Substitutions in a minibinder against a DUF1330 domain-containing protein

The site on this DUF1330 domain-containing protein from an Opitutaceae bacterium posed a mixed chemical problem. Hydrophobic side chains lay among charges of both signs and exposed backbone, spread over a helix, a loop and a strand. A binder had to cover the oily patches without stranding the polar groups beside them. All structures were computed, and every change in binding reflects how a predictive model rated the variant's interface, not a measurement.

Target sequence: MITALLPRELSRGGSTVSTWNMASYIILNYSVEDQAAFAAYQKEARDYVLSGVLDFLVYEPKTEVLEGENVGHQTVVFRFESAEKARSFYQSKEYQRVLPMRLRSTSKHFAILVSDRVI

Starting binder, 94 residues: MSEAFRRLFDLLEEEAGADPEAVERLRRMSPEELERALRRAQEEKGRPPRFRVPRGSDDDPAEVFLRLRGDRLLAWLSDPREGSERMLVVPLRQ

Modelled complex:
Amino acid sequence: MITALLPRELSRGGSTVSTWNMASYIILNYSVEDQAAFAAYQKEARDYVLSGVLDFLVYEPKTEVLEGENVGHQTVVFRFESAEKARSFYQSKEYQRVLPMRLRSTSKHFAILVSDRVI
Amino acid sequence: MSEAFRRLFDLLEEEAGADPEAVERLRRMSPEELERALRRAQEEKGRPPRFRVPRGSDDDPAEVFLRLRGDRLLAWLSDPREGSERMLVVPLRQ
Repeated sequence: MITALLPRELSRGGSTVSTWNMASYIILNYSVEDQAAFAAYQKEARDYVLSGVLDFLVYEPKTEVLEGENVGHQTVVFRFESAEKARSFYQSKEYQRVLPMRLRSTSKHFAILVSDRVI
Repeated sequence: MSEAFRRLFDLLEEEAGADPEAVERLRRMSPEELERALRRAQEEKGRPPRFRVPRGSDDDPAEVFLRLRGDRLLAWLSDPREGSERMLVVPLRQ
């Protein structure tokens, strides 16, 4: 099945379909070190997370490490229509406001952006 | 019963200390009716529905916020008594 024949803005029925074409993902991984401080971060982020603007695919508080060292125990995956949308989220004022709270309450952080490839 | 709602009700009972009889009443509801009610509430209010967790006559009830997004249920449990925030993301269909 050739699922990448159509541009991102074209779909049957006139709606944009991004989940099978050109989707991008932000993967976060970290360990929660200060539970109270992390809860404060969560409270500050809650309305934004619940607003529906984030396509929250994975929330895994007990990550299984198959290989590698220094991997955090919590993994989060967000899906976006494009890499540009993913970068805009990460660079947004709202996310940047709460990000220091997450970083101060956690360790072993990484955040990566990956994309589906259209062939 | 939808696996997503089963996991939500388990969370309410096991983590939030919800009254087992209240949870049992929820477990008996149609998953389709539950999903439809949540989507309607999201649309009408412009914000995710929020529910108090019935823990008997507690003074500091926990709250659960629900958001349907795409094919997933997001449940956010806020428990001021424990000072905790818990989250669950579950596919609606398995």

The binder faced the site mainly with three β-strands. Each design was compared with the working design, the best so far and initially the starting binder. Substituted residues always belong to the binder, and the partners they touch to the target.

Design 1. Phe65→Glu + Arg72→Glu altered neighbouring strands, where Phe65 had rested against target Arg46 and Leu50, and Arg72 against Leu57. The pair was predicted to destabilize the complex greatly, and no reliable binding mode emerged. Carboxylates probably made poor covers for the two leucines, although either substitution could have been responsible.

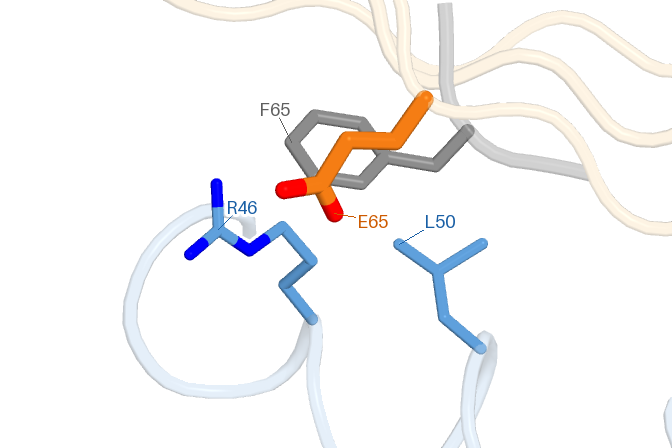
Phe65→Glu beside target Arg46 and Leu50, with the old side chain gray, the new one orange and target residues blue. Only one of the repeated predictions is pictured each time, with dashes for its possible hydrogen bonds; only those that persist from model to model count as bonds in the text.

Design 2. In Pro48→Tyr + Arg69→Glu, the loop proline had touched target Leu50, while Arg69 had hydrogen-bonded to the Gly52 backbone and lain against Asp55. Predicted stability was essentially unchanged, and the working design was retained. The new tyrosine still met Leu50, but Glu69 placed its negative charge near Asp55. The binder shifted, loosening the hold of its Arg67 and Trp76 while its Arg47 reached Gly52 and its Met87 reached Gln42. These gains may have offset the losses.

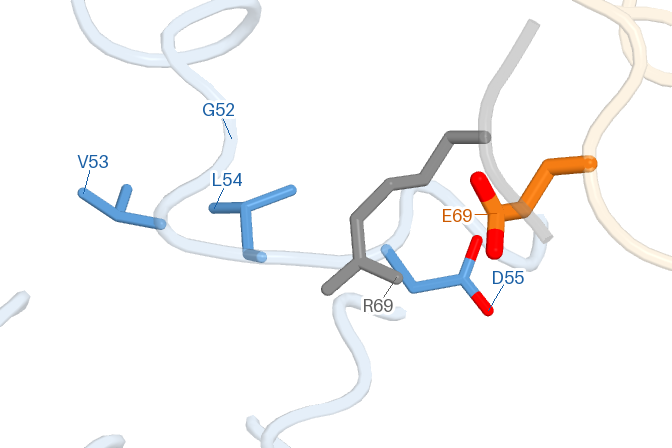
Arg69→Glu beside the target loop from Gly52 to Asp55.

Design 3. Arg67→Asp + Arg72→Glu reversed two charges. Arg67 had hydrogen-bonded to the backbone of target Leu50 and Ser51 and touched Gly52, and Arg72 had contacted Leu57. A large destabilization was predicted, with the binder's placement left uncertain. Acidic groups cannot donate hydrogen bonds to backbone carbonyls, and added negative charge near target Asp55 may also have mattered.

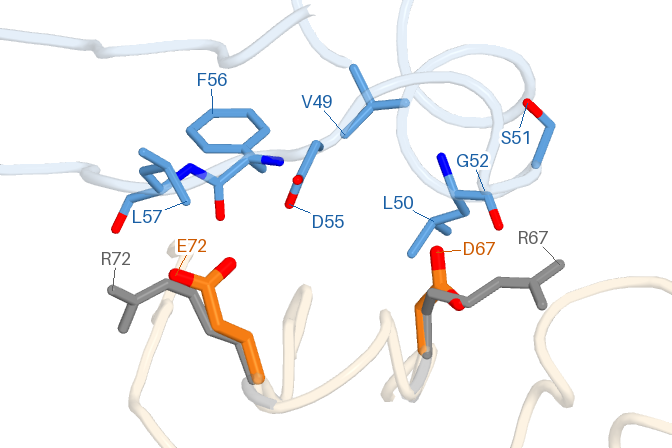
Arg67→Asp + Arg72→Glu, overlaid on the working design's pose, with target Leu50, Ser51, Gly52 and Leu57.

Design 4. Phe65→Lys + Arg69→Tyr replaced the ring lying on target Arg46 and Leu50 and the arginine at Gly52 and Asp55. The complex was predicted to be far less stable, and its geometry could not be assigned with confidence. Since position 69 had tolerated change in design 2, suspicion fell more on Lys65, which would have brought a positive charge toward Arg46.

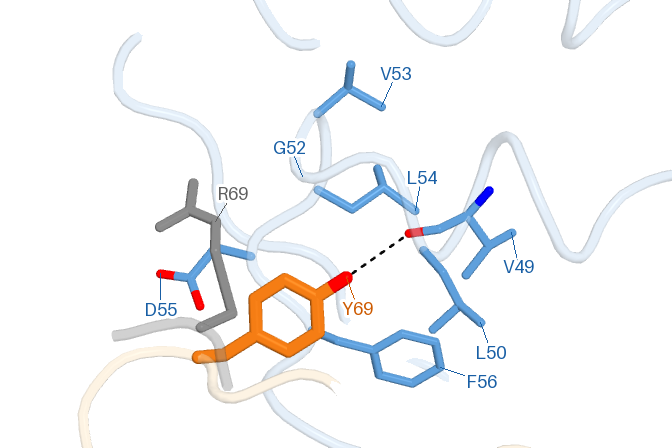
Arg69→Tyr near target Gly52, Asp55 and Phe56.

Design 5. Arg69→Leu + Leu74→Arg exchanged residue types between the arginine at target Gly52 and Asp55 and the leucine on Phe56. The exchange was predicted to destabilize the complex severely, yielding no dependable arrangement. A plausible cause was the charge forced onto the hydrophobic patch around Phe56, though the loss of Arg69 may have contributed.

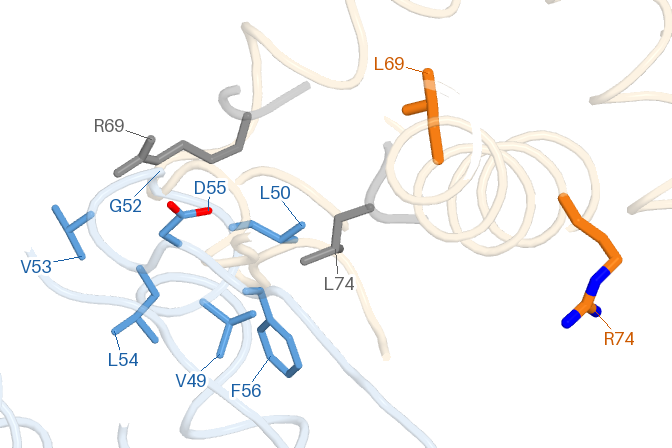
Arg69→Leu + Leu74→Arg, overlaid on the working design's pose, with target Gly52, Asp55 and Phe56.

Design 6. Phe65→Ile + Glu85→Lys changed two residues facing the target helix. Phe65 had covered Arg46 and Leu50, and Glu85 had formed a salt bridge with Arg46 while touching Ala39, Gln42 and Lys43. Predicted stability fell sharply, and the binder found no settled position. Lys85 probably turned attraction into repulsion beside Arg46 and Lys43, and isoleucine offered less surface than the ring.

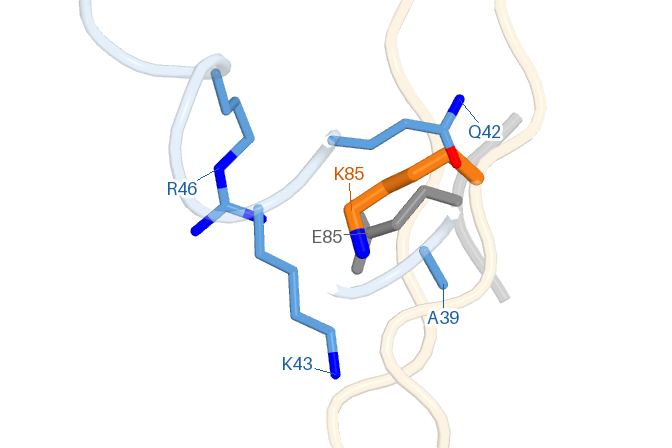
Glu85→Lys, overlaid on the working design's pose, with target Gln42, Lys43 and Arg46.

Design 7. Phe65→Trp + Gly83→Asn enlarged both the ring on target Arg46 and Leu50 and a glycine that had only grazed Ala39. Together they were predicted to stabilize the complex, and this became the working design. Trp65 kept the same partners and Asn83 hydrogen-bonded to Lys43, while binder Glu85 lost touch with Ala39. The broader ring, the new bond or both could account for the gain.

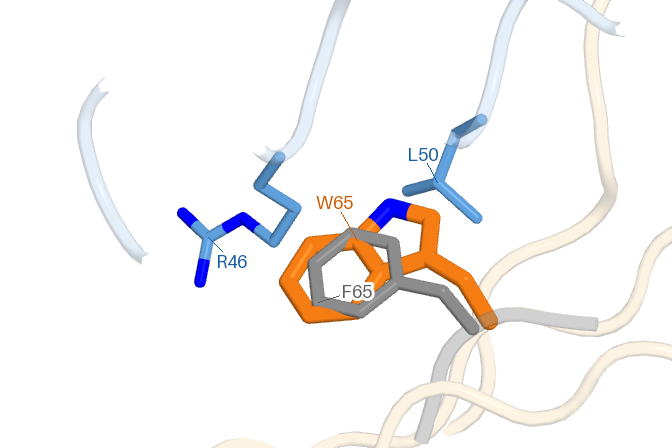
Phe65→Trp against target Arg46 and Leu50.

Design 8. Arg69→Ala + Ser78→Thr affected two hydrogen-bonding residues, the first paired with the target Gly52 backbone and the second with Arg46. This combination was predicted to destabilize the complex and was dropped. Ala69 made no lasting contact, and Thr78 merely brushed Arg46. Binder Arg72 also lost a bond it had made to the Leu57 backbone in the working design. Added packing of binder Trp76 on Leu50 apparently did not repay these polar losses.

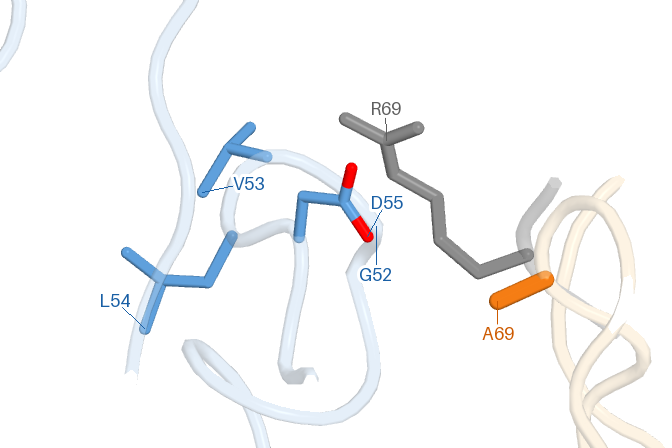
Arg69→Ala beside the target loop from Gly52 to Asp55.

Design 9. Arg67→Ala + Trp76→Asp shortened the arginine bonded to the backbone of target Leu50 and Ser51 and the tryptophan lying across Gln42, Arg46 and Val49. The prediction was a much less stable complex with no well-defined orientation. Aspartate might in principle have paired with Arg46, but it probably could not replace a large ring at the centre of the interface. The share due to Ala67 was unresolved.

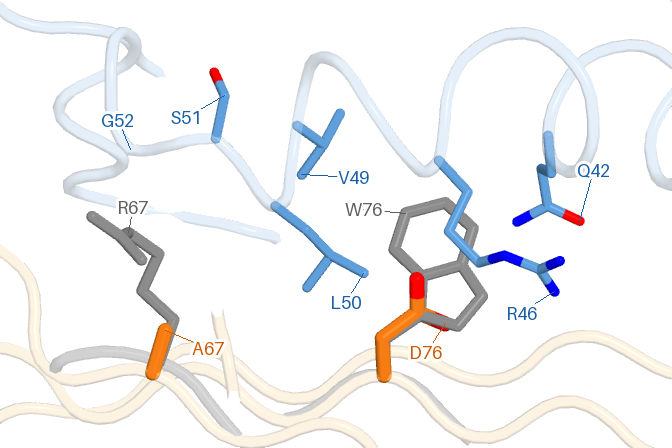
Arg67→Ala + Trp76→Asp, overlaid on the working design's pose, with target Gln42, Arg46, Val49 and Leu50.

Design 10. Before Arg72→Leu + Glu85→Lys, Arg72 had bonded to the target Leu57 backbone, close to the like-charged target Arg79. Glu85 had held the Arg46 salt bridge and hydrogen-bonded through its backbone to Gln42. The substitutions were predicted to destabilize the complex strongly, leaving the docking undetermined. Any relief of repulsion from Arg79 was presumably outweighed by the lost Leu57 bond, the lysine facing a basic helix, or both.

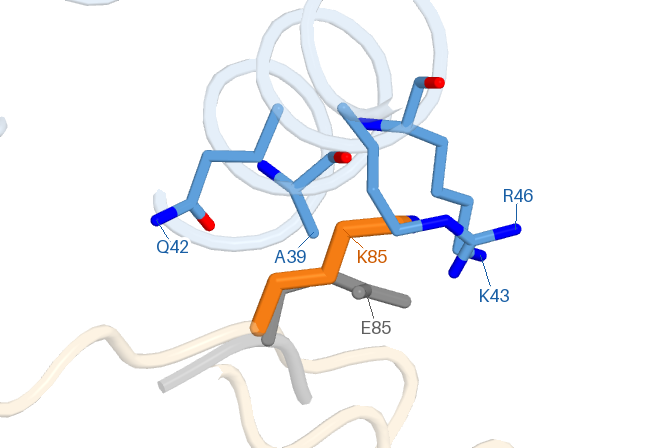
Glu85→Lys, overlaid on the working design's pose, near target Ala39, Gln42, Lys43 and Arg46.

Design 11. Trp65→Glu + Trp76→Gln made polar the two rings that had covered target Gln42, Arg46, Val49 and Leu50. A large loss of stability was predicted, and no credible complex was obtained. The result suggested that this helix needed broad nonpolar cover, which an acid near Arg46 could not replace.

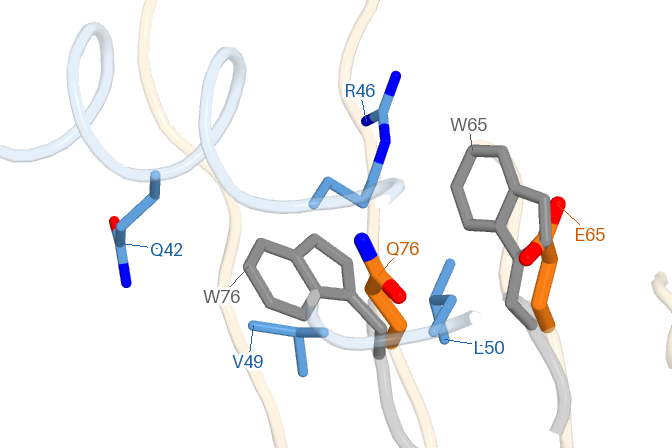
Trp65→Glu + Trp76→Gln, overlaid on the working design's pose, with target Gln42, Arg46, Val49 and Leu50.

Design 12. Asn83→Gly + Met87→Pro removed the asparagine bonded to target Lys43 and the methionine spanning Phe56 and Tyr59. The complex was predicted to be less stable, so both residues were kept as before. Gly83 only skimmed Ala39, and Pro87 reached Tyr59 but not Phe56. The binder moved, gaining a contact between its Leu74 and Leu50 but losing others at Val49, Ser51 and Gly52. Proline, which lacks a backbone NH, may also have disturbed the strand.

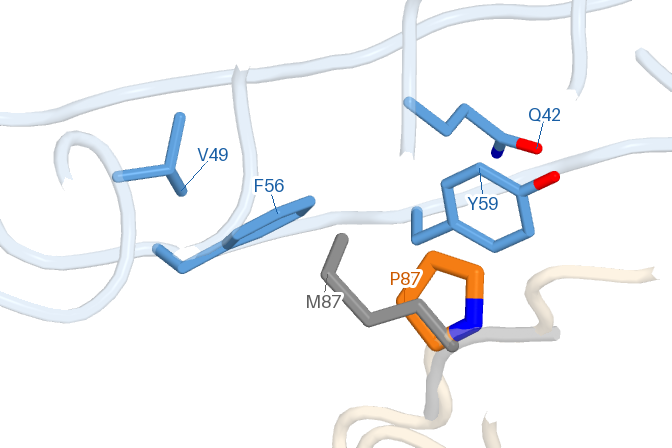
Met87→Pro near target Phe56 and Tyr59.

Design 13. Arg69→Glu + Glu85→Lys reversed the charges that had faced target Asp55 and Arg46, respectively. This was predicted to destabilize the complex greatly, with no trustworthy binding geometry. Glu69 had been tolerated in design 2, albeit in a different background, so Lys85 was the likelier cause, in keeping with designs 6 and 10.

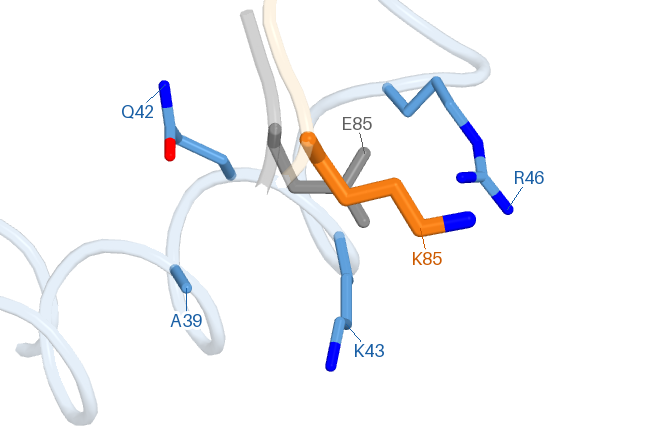
Glu85→Lys, overlaid on the working design's pose, facing target Lys43 and Arg46.

Design 14. Arg67→Leu + Arg86→Lys replaced the arginine bonded to the backbone of target Leu50 and Ser51 and another that had made no persistent target contact. The pair was predicted to stabilize the complex and was adopted into the working design. Leu67 gave up the hydrogen bonds but still packed against Leu50, and binder Leu74 gained contact with Val49. Lys86 stayed clear of the target, so a more continuous hydrophobic patch around Leu67 was the likelier explanation, although neither substitution was tested alone.

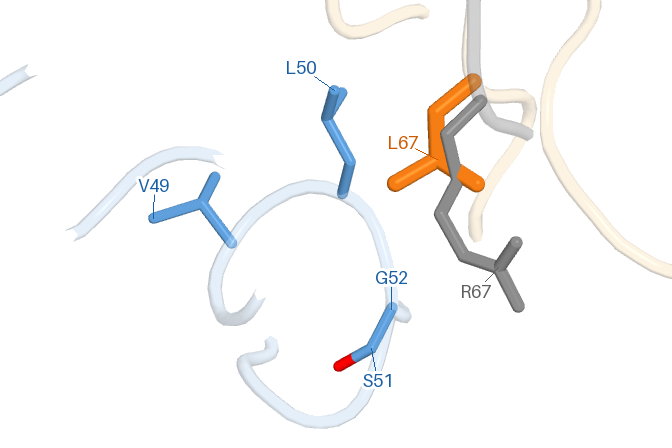
Arg67→Leu beside target Val49, Leu50, Ser51 and Gly52.

Design 15. Pro48→Lys + Leu67→Ile changed two residues that had both touched target Leu50. Predicted stability dropped steeply, and neither was kept. Both new residues still met Leu50, and the lysine also reached Ser51, but binder Leu74 lost Val49. These modest differences did not explain the size of the drop.

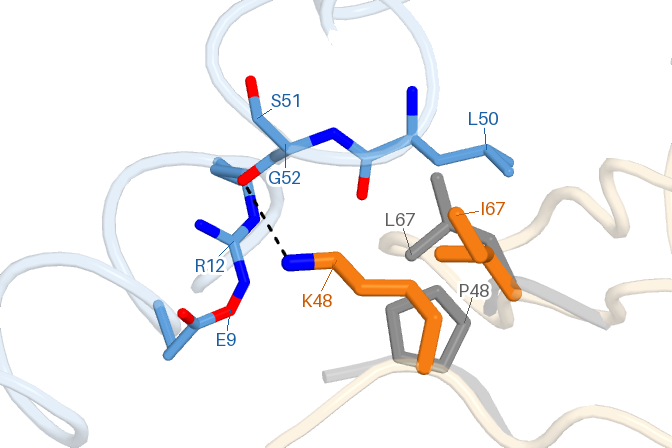
Pro48→Lys + Leu67→Ile, with the previous binder overlaid on the new pose, near target Glu9, Arg12, Leu50 and Ser51.

Design 16. Trp65→Tyr + Asn83→Thr altered the ring on target Arg46 and Leu50 and the hydrogen-bond partner of Lys43. The pair was predicted to destabilize the complex and was set aside. Tyr65 retained both contacts, but Thr83 only brushed Gln35, Ala36 and Ala39, and binder Leu74 again lost Val49. The missing Lys43 bond or the smaller ring may have been responsible.

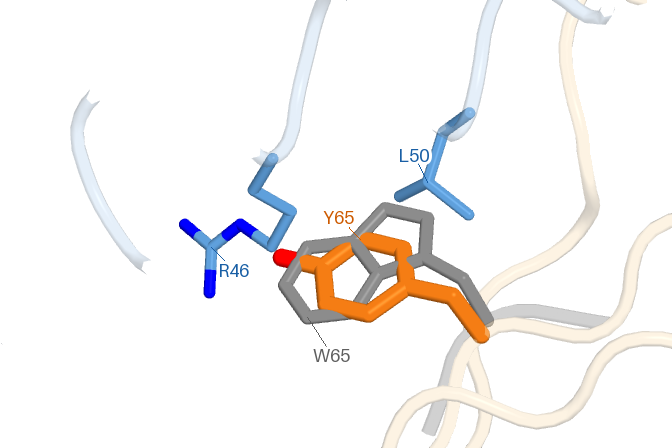
Trp65→Tyr against target Arg46 and Leu50.

The best overall was design 14, carrying Phe65→Trp + Arg67→Leu + Gly83→Asn + Arg86→Lys. Its interface was modelled with confidence, and it was predicted to form a far more stable complex than the starting binder.

Final sequence: MSEAFRRLFDLLEEEAGADPEAVERLRRMSPEELERALRRAQEEKGRPPRFRVPRGSDDDPAEVWLLLRGDRLLAWLSDPRENSEKMLVVPLRQ

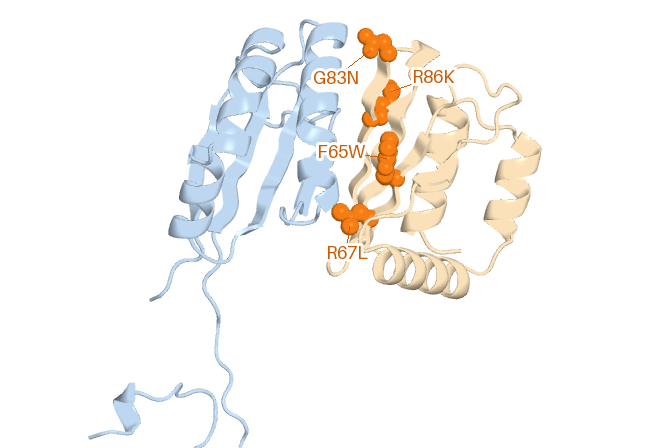
The whole final complex, with the target pale blue, the binder pale orange and side chains differing from the start shown as orange spheres.

Because substitutions came in pairs, preferences at single positions remained inferences. The predictions favored a hydrophobic centre, with tryptophans at binder positions 65 and 76 over target Arg46, Val49 and Leu50, and leucines at 67 and 74 against Val49, Leu50 and Phe56. Binder Met87 and Val89 covered Phe56 and Tyr59, and Pro48 adjoined Leu50, although the last two were not shown to be necessary.

Around this centre, the predictions favored complementary polar groups: an acid at binder position 85 and a serine at 78 for target Arg46, and an asparagine at 83 for Lys43. Arginines at 69 and 72 bonded to the target backbone, though position 69 allowed some change. They disfavored designs with lysine at 85, charged or small polar residues at 65, 74 or 76, an acid at 72, proline at 87, or the combination of lysine at 48 and isoleucine at 67.